# A nanobody interface on a Gluconobacter GH32 C-terminal domain-containing protein

The surface covered by the binder consists of several β-strands and their neighboring loops, with a mixture of nonpolar, hydroxyl-bearing and charged side chains. It belongs to a GH32 C-terminal domain-containing protein from Gluconobacter, and the binder is a 112-residue nanobody. All structures and effects described here come from computational prediction, not measurement, and real binding may differ.

Target sequence: MAWKLPDSVADCTDFADAVLELQLIIGPDGDVAVLTVAATEDGMFGTEILYDPTRRELVVDRSRSGVLVPDTTFTTRHVAPLSPQDGVVRLRVIVDRSSVEIFAADGLVRMTEVVFPPPHATTVTLGSYAGSACFRSVKARWFR

Starting binder sequence: EVQLVESGGGLVQAGGSLRLSCVASGITVETATLAWYRQPPGNERDWVATITRYTPYYADSVKGRFTVSRDNAKNTLYLQMNSLEPEDTATYYCWDFNNQIWGQGTLVTVSS

Backbone model:
């Protein structure tokens, strides 16, 4: 299941910088959380950020972030180990015109992805595989 | 060669249900980004639903009534359509993002 961000999310008509901060509460069922940024409403483009609490992995997949030419040298999926702190994963995601930066574990885990979003790719969605992921303290703001 | 073949369309009364199938060959449905579109008579194709490797997305007009899913063993994409309305009458097409191809379409007619 996915839902749109709270009412405080500003419209990103020109791909202005945005900062997204949230807490992911790890439940007993091991459900995988999915955050999609720089996305089109039809889901055709977007950068997908996943947390798998069973594997304790943060995954970033940019394969649909925009116009990509697949070849053997172009890595589209990156994985970092990430353990929760007191049952919580805190994420800060910075979305720019050509990059997505993800910070977790107070900055000890950092992933930076070059992306090529189409002009209307301003949607953010939150969801999970089984629909039971819990997101708290979700904040989005524009930064110039 | 990548091929998408839709089936399951037909005539149904308003309020009824149908499940459409899109059987794929030449791609792996489990990891593909696939979408359903529909073309009402005399109109442009409209986006209905997308399923990525990770998550589904729905147009506002079908949210809560339609569900996209897949059966990896059968390499098949499904569209479950519930609470059908006459406005849902259209030819429904399966689309593969990576290869930019369409299926042939399957006609759904919803009568009053």
């Amino acid at each position: 299941m996915a839902w749109k961000l709270p009412d405080s999310v500003a419209d990103c008509t020109d791909f202005a910088d945005a900062v997204l901060e949230l807490q992911l509460i790890i439940g007993p069922d091991g459900d995988v959380a999915v955050l999609t940024v720089a996305a089109t409403e039809d889901g055709m483009f977007g950068t997908e950020i996943l947390y798998d609490p069973t594997r304790r992995e943060l995954v970033v997949d940019r394969s649909r972030s925009g116009v990509l030419v697949p070849d053997t040298t172009f890595t589209t999926r990156h994985v970092a180990p990430l353990s929760p702190q007191d049952g919580v994963v805190r994420l800060r995601v910075i979305v720019d015109r050509s990059s997505v930066e993800i910070f977790a574990a107070d900055g000890l885990v950092r992933m930076t992805e070059v992306v090529f979003p189409p002009p209307h790719a301003t949607t953010v969605t939150l969801g999970s595989y089984a629909g039971s992921a819990c997101f708290r303290s979700v904040k989005a703001r524009w930064f110039r | 060669e990548v091929q998408l073949v839709e089936s399951g369309g037909g005539l149904v009364q308003a309020g009824g249900s149908l499940r459409l199938s899109c059987v794929a060959s030449g791609i792996t449905v489990e990891t593909a980004t696939l979408a359903w579109y529909r073309q009402p008579p005399g109109n442009e194709r409209d986006w209905v639903a997308t399923i990525t490797r990770y998550t589904p997305y729905y147009a506002d007009s079908v949210k809560g009534r339609f569900t996209v899913s897949r059966d990896n063993a059968k390499n098949t994409l499904y569209l479950q359509m519930n609470s059908l309305e006459p406005e849902d009458t259209a030819t429904y097409y399966c689309w593969d993002f990576n290869n930019q191809i369409w299926g042939q379409g399957t006609l759904v007619t919803v009568s009053s």

Residues are numbered sequentially along each chain, without an antibody numbering scheme. Each candidate is made from, and compared with, the best design so far, called the template.

In the starting model, binder Thr52 and Tyr54 of CDR2 hydrogen-bond to target Glu48 and Asp61, respectively. Binder Trp47, Thr50 and Tyr57 meet the target loop around Asp42, while Trp95 and Phe97 of CDR3 rest on target Met44. In CDR1, binder Thr33 hydrogen-bonds to target Arg64.

## Positions 53 and 32 in CDR2 and CDR1

Arg53 to Ile is predicted to be strongly unfavorable for binding. Binder Arg53 lies near target Arg77, so removing its charge might seem to relieve repulsion, yet the candidate cannot be placed reliably on the target. The original contacts do not explain this, and the template keeps Arg53.

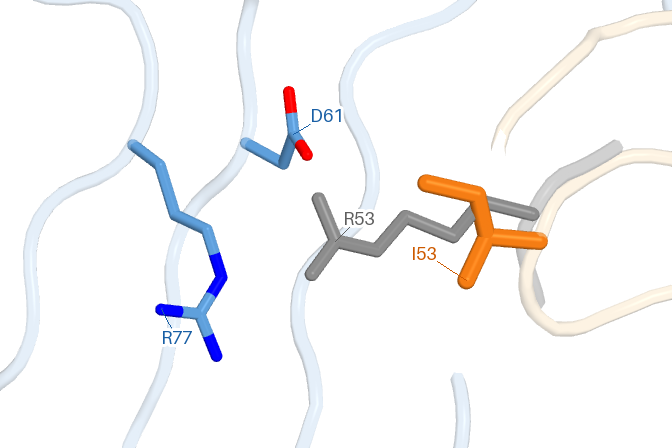
Arg53 to Ile, superposed on the template pose near target Asp61 and Arg77, with the old side chain gray, the new one orange and target residues blue. Only one of the repeated predictions is pictured each time, with dashes for its possible hydrogen bonds; only those that persist from model to model count as bonds in the text.

Ala32 to Ser in the binder is expected to leave affinity for the target essentially intact. Neither side chain at this CDR1 position makes a lasting contact, so the added hydroxyl has no evident partner on the target. The mutation is not retained.

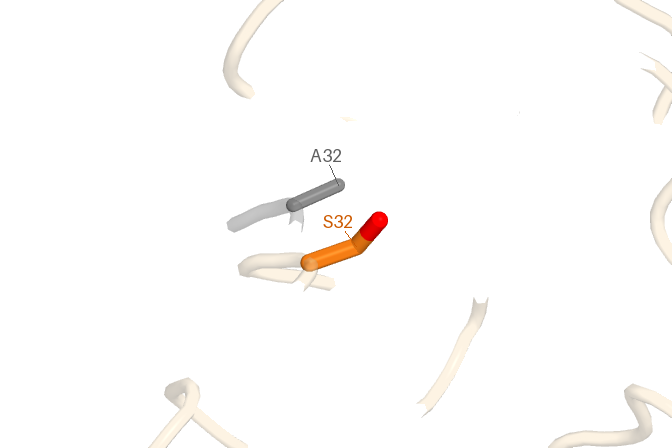
Ala32 to Ser, with no target residue near enough to be drawn.

## Aromatic residues around the target's Asp42–Met44 loop

Next to the template, the variant with Tyr57 to Phe and Phe97 to Tyr is predicted to bind the target better. Binder Tyr57 hydrogen-bonds to target Thr36 and lies against Asp42 and Gly43. Phe57 keeps the loop contacts and replaces the hydrogen bond with packing against Thr36 and Thr125. In CDR3, Tyr97 stays on target Met44 but exchanges Phe45 for Arg64, and binder Tyr54 additionally reaches target Val34. This comparison alone cannot divide the credit, and both mutations enter the template.

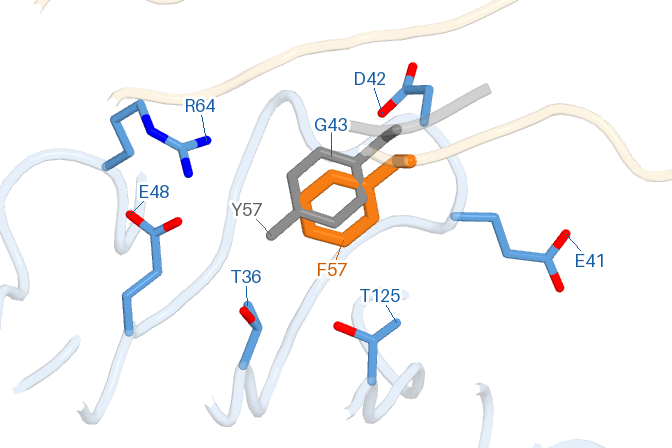
Tyr57 to Phe among target Thr36, Asp42, Gly43 and Thr125.

Binding is next modelled for the reversion Phe57 to Tyr, which hurts it. The hydrogen bond to target Thr36 returns, but the ring no longer packs against Thr36 or Thr125, and binder Tyr54 loses target Val34. In this arrangement of CDR2, close nonpolar packing appears to be worth more than the hydrogen bond. Phe57 stays.

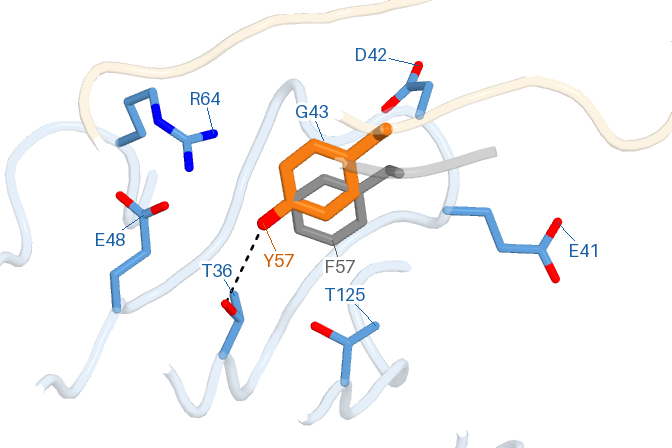
Phe57 to Tyr beside target Thr36, Asp42, Gly43 and Thr125.

## CDR2 over the target strands

Tyr54 to Phe together with Phe57 to Pro is computed to be highly unfavorable for binding, and yields no dependable model of the complex. In the template, binder Tyr54 packs against target Val34, Glu48, Leu50, Asp61 and Tyr129 and hydrogen-bonds to Asp61. Phenylalanine lacks the hydroxyl for such a bond, while proline at 57 removes an aromatic ring and restricts the backbone. Either could be responsible, and neither is kept.

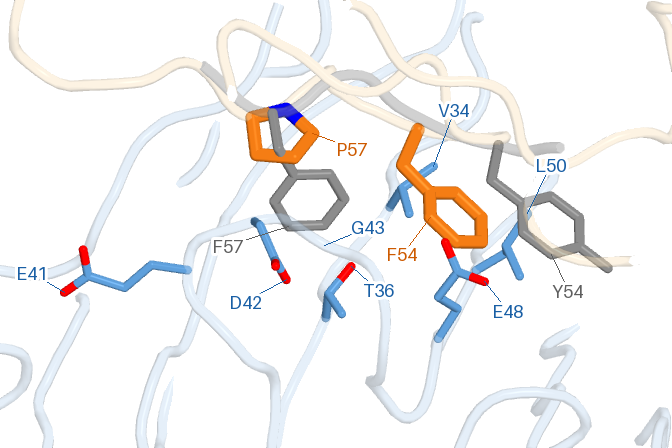
Tyr54 to Phe and Phe57 to Pro, superposed on the template pose near target Val34, Thr36, Asp42, Gly43, Glu48 and Leu50.

Tyr54 to Leu with Phe57 to Leu in the binder is expected to lower affinity sharply. Again, the position of the binder is left uncertain. Leucine is hydrophobic but offers neither a flat ring nor a hydroxyl, suggesting that nonpolar character alone is insufficient at one or both sites. The template is unchanged.

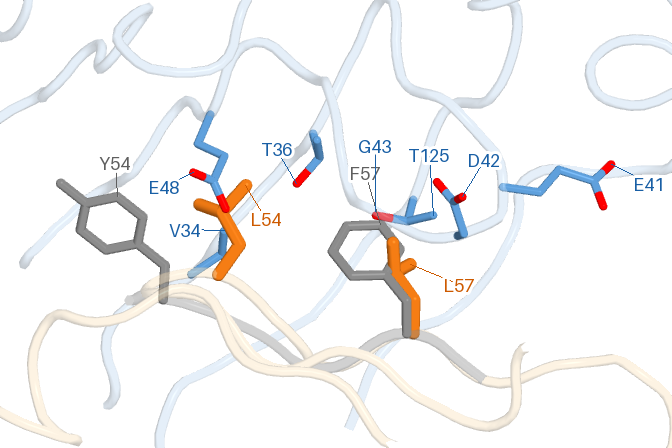
Tyr54 to Leu and Phe57 to Leu, superposed on the template pose near target Val34, Thr36, Asp42, Gly43, Glu48 and Thr125.

Compared with the template, the Tyr54 to Ser variant is predicted to bind far worse. No reliable binding arrangement emerges. Serine keeps a hydroxyl but is probably too short to span the surface from target Val34 to Asp61 as tyrosine does. This single mutation indicates that the present template depends on Tyr54, which remains.

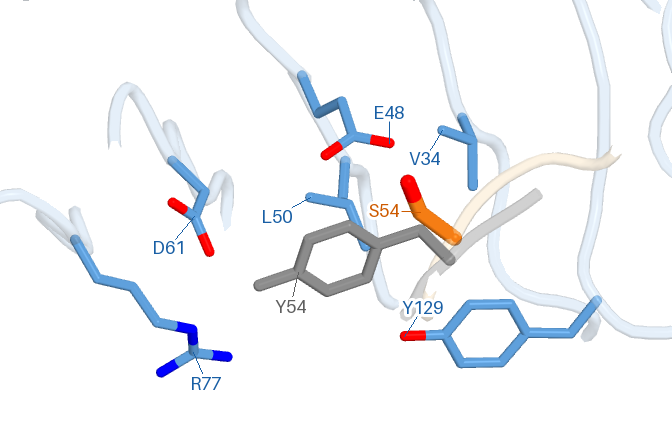
Tyr54 to Ser, superposed on the template pose among target Val34, Glu48, Leu50, Asp61 and Tyr129.

Modelling of the combination Thr52 to Val, Tyr54 to Phe and Tyr97 to Gly indicates that it badly hurts binding. The candidate has no well-defined placement. It removes the binder hydroxyls suited to hydrogen bonding with target Glu48 and Asp61, along with the side chain resting on target Met44 and Arg64. These losses cannot be weighed separately, and all three mutations are discarded.

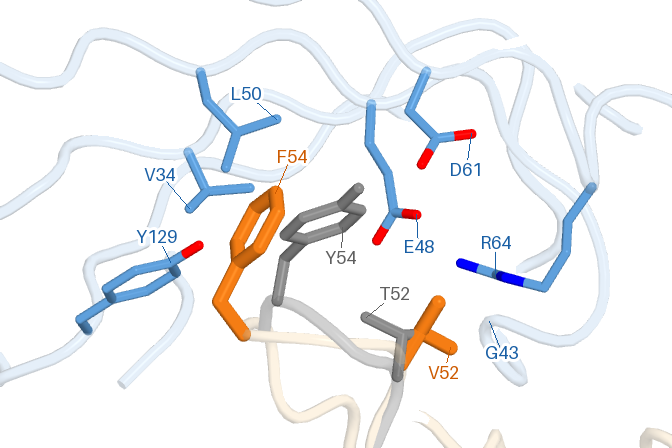
Tyr54 to Phe and Thr52 to Val, superposed on the template pose near target Val34, Glu48, Leu50, Asp61, Arg64 and Tyr129.

## CDR3 at target Met44

Tyr97 to Leu is predicted to be roughly neutral for binding. Leucine gives up the contact with target Arg64 but still packs against Met44, a flexible nonpolar side chain suited to either aromatic or aliphatic partners. Covering Met44 therefore seems to matter more here than having a ring. The template retains Tyr97.

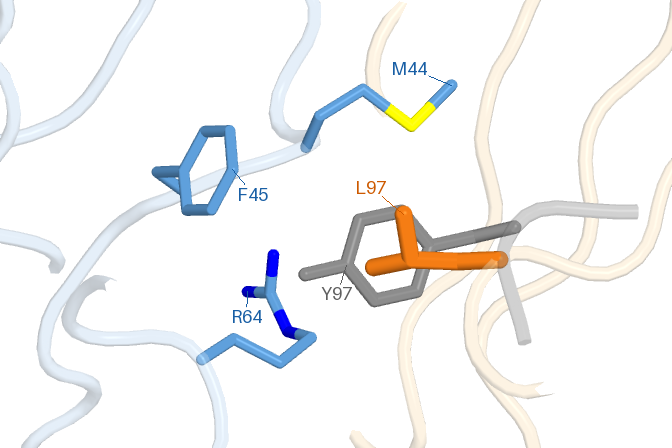
Tyr97 to Leu near target Met44, Phe45 and Arg64.

## Positions 53 to 57 of CDR2

The combination of Tyr54 to Ser, Pro56 to Lys and Phe57 to Tyr is expected to raise affinity for the target substantially. CDR2 now engages the target differently. Binder Ser54 gives up the tyrosine's contacts with target Glu48, Leu50 and Asp61, packs against Val34, Ser128 and Tyr129, and forms a backbone-to-backbone hydrogen bond with Ser128. Binder Lys56 reaches target Asp7, whereas the proline has no persistent contact. Tyr57 remains on target Asp42 and Gly43, leaves Thr36 and hydrogen-bonds to Thr125. Elsewhere, binder Arg53 settles against target Tyr129, while binder Thr33 loses its hold on Arg64 and Thr52 its bond to Glu48.

Ser54 and Tyr57 are each predicted to be harmful alone, so their value depends on context. Replacing proline may free the backbone and let a small residue at 54 approach the target strand, but Lys56 is not tested by itself. All three mutations are carried forward.

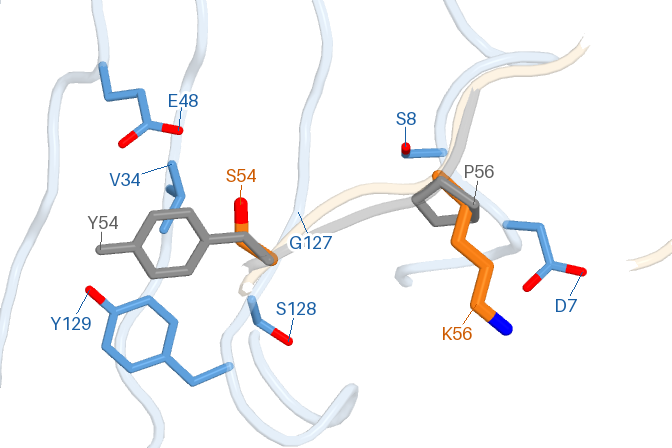
Tyr54 to Ser and Pro56 to Lys, with the previous binder superposed on the new pose near target Asp7, Val34, Ser128 and Tyr129.

Against this new template, the variant with Arg53 to Glu, Ser54 to Tyr and Lys56 to Leu binds much worse in the prediction. Binder Glu53 only grazes target Tyr129 and Arg77, despite its charge being complementary to the latter. Tyr54 packs against target Val32, Val34, Leu50 and Tyr129 but lacks the backbone bond to Ser128, and Leu56 loses target Asp7. Binder Thr33 regains Arg64, while binder Tyr37 and Tyr57 lose their packing on Met44 and Thr125, respectively. The new nonpolar contacts apparently do not make up for the combined losses, and the candidate is dropped.

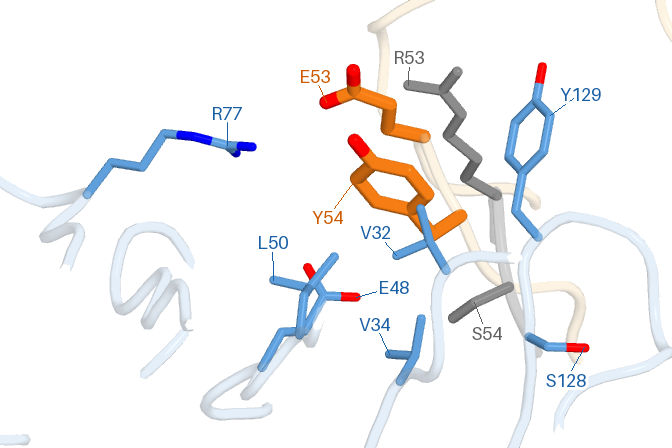
Ser54 to Tyr and Arg53 to Glu near target Val32, Val34, Leu50, Arg77, Ser128 and Tyr129.

## Position 98 in CDR3

In the model, Asn98 to Gln neither helps nor hurts binding appreciably. Neither amide side chain engages the target consistently. Binder Thr33 recovers its hydrogen bond and packing with target Arg64, but without a clear overall benefit, so Asn98 stays.

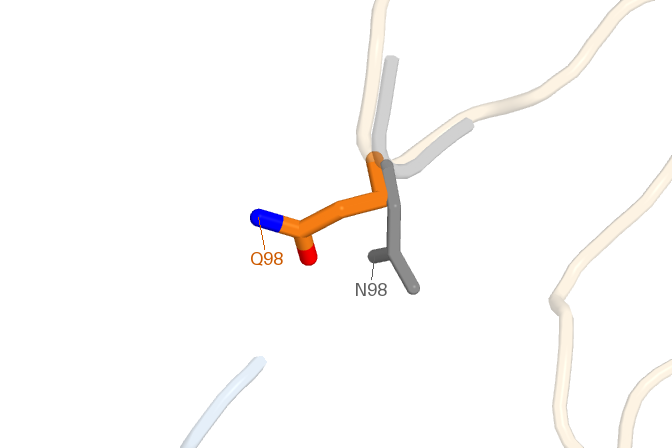
Asn98 to Gln, with no target residue within drawing range.

## Position 57 with positions 35 and 56

Ala35 to Trp with Tyr57 to Gln is predicted to be very unfavorable for binding. The model finds no trustworthy placement. Binder Ala35, in CDR1, only brushes target Met44, and tryptophan may be too large for that space. Glutamine also removes the ring lying against target Asp42, Gly43 and Thr125. The cause cannot be assigned to one mutation, and neither is adopted.

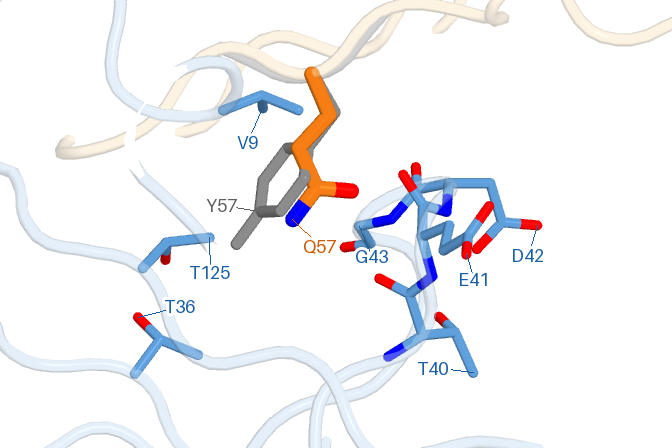
Tyr57 to Gln, superposed on the template pose near target Asp42, Gly43 and Thr125.

Lys56 to His with Tyr57 to Gln in the binder is expected to reduce affinity greatly. Histidine, shorter and mostly uncharged, does not maintain the contact with target Asp7. Gln57 retains only target Asp42, losing Gly43 and Thr125. This is consistent with a need for a broad ring at 57, although the change at 56 may contribute. The template keeps both original residues.

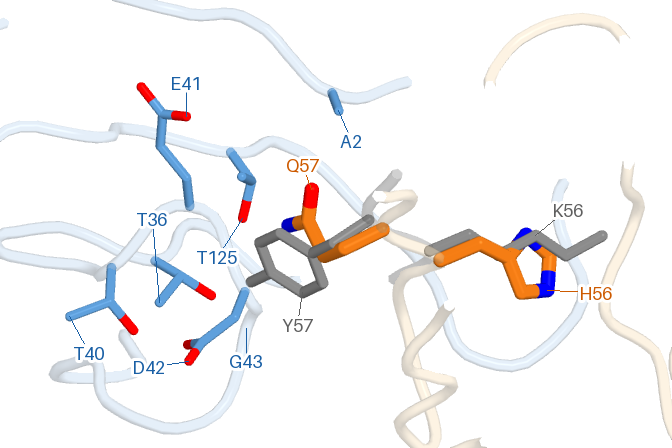
Tyr57 to Gln and Lys56 to His near target Ala2, Asp42, Gly43 and Thr125.

## Side chains facing target Arg64 and Ser128

Relative to the template, the Thr33 to Val variant is predicted to bind better. Binder Thr33 makes only marginal contact with target Arg64 in this template, whereas the similarly sized valine packs against it. With the hydroxyl no longer hydrogen-bonding to Arg64, a methyl group is plausibly a better partner for the nonpolar portion of the arginine. Val33 joins the template.

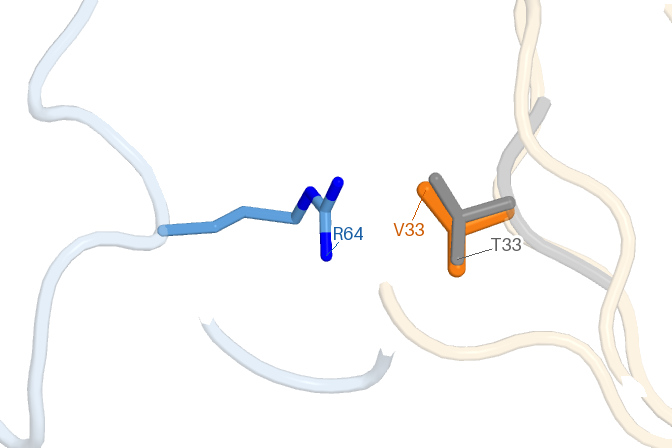
Thr33 to Val beside target Arg64.

Computed binding is also evaluated for Ser54 to Thr, which hurts it severely. Threonine keeps the packing with target Val34, Ser128 and Tyr129 and adds Gly127, but the backbone hydrogen bond to Ser128 disappears. Its branched side chain probably prevents the two backbones from aligning. Ser54 is retained.

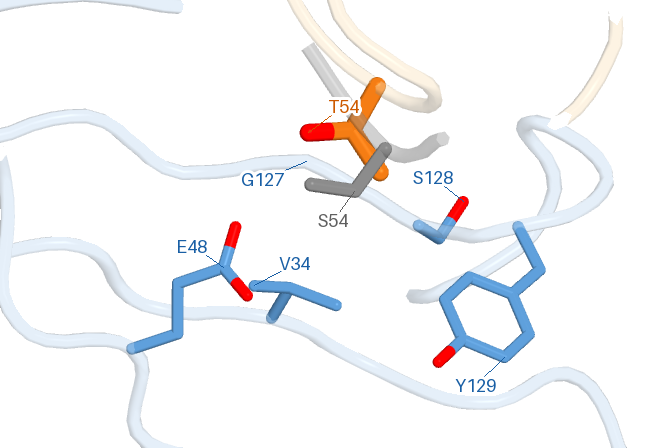
Ser54 to Thr among target Val34, Gly127, Ser128 and Tyr129.

## The assembled interface

The best design overall differs from the start by Thr33 to Val, Tyr54 to Ser, Pro56 to Lys and Phe97 to Tyr. It is predicted to bind far better than the starting nanobody, and its interface is modelled with confidence.

Final binder sequence: EVQLVESGGGLVQAGGSLRLSCVASGITVETAVLAWYRQPPGNERDWVATITRSTKYYADSVKGRFTVSRDNAKNTLYLQMNSLEPEDTATYYCWDYNNQIWGQGTLVTVSS

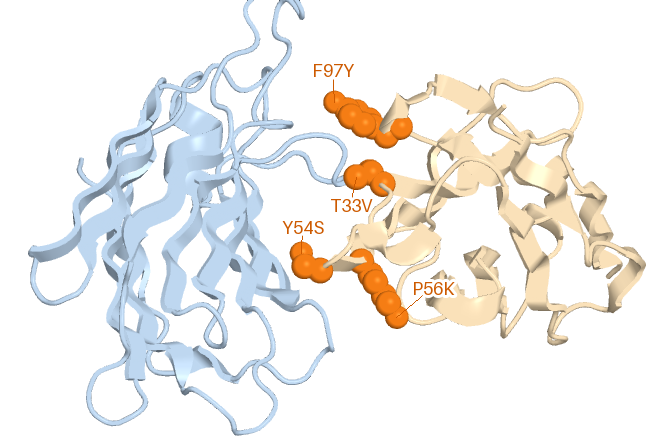
The final complex, with the target pale blue, the binder pale orange and side chains that differ from the start shown as orange spheres.

The predictions favor a CDR2 that lies close against the target strands. Binder Ser54 supplies a small, unbranched side chain compatible with backbone bonding to target Ser128, while Arg53 rests on Tyr129 and Thr55 on Thr125. Serine is favored only in the company of Lys56 and Tyr57. The value of Lys56 may lie partly in replacing proline, since its contact with Asp7 is not evident in the final model.

Binder position 57 appears to need an aromatic ring across target Asp42, Gly43 and Thr125, with phenylalanine preferred alongside Tyr54 and Pro56, and tyrosine present in the final arrangement. Binder Trp47 and Thr50 also hold the Asp42 loop, although neither is varied. Target Met44 is covered by binder Tyr37, Trp95 and a sizeable hydrophobic side chain at 97, and target Arg64 suits nonpolar packing from binder Val33.

The predictions argue against threonine at 54, isoleucine at 53 and combinations that remove the ring at 57, while conservative changes at 32 and 98 offer little. Above all, they favor treating positions 54, 56 and 57 as a unit, because a residue's effect depends on its neighbors.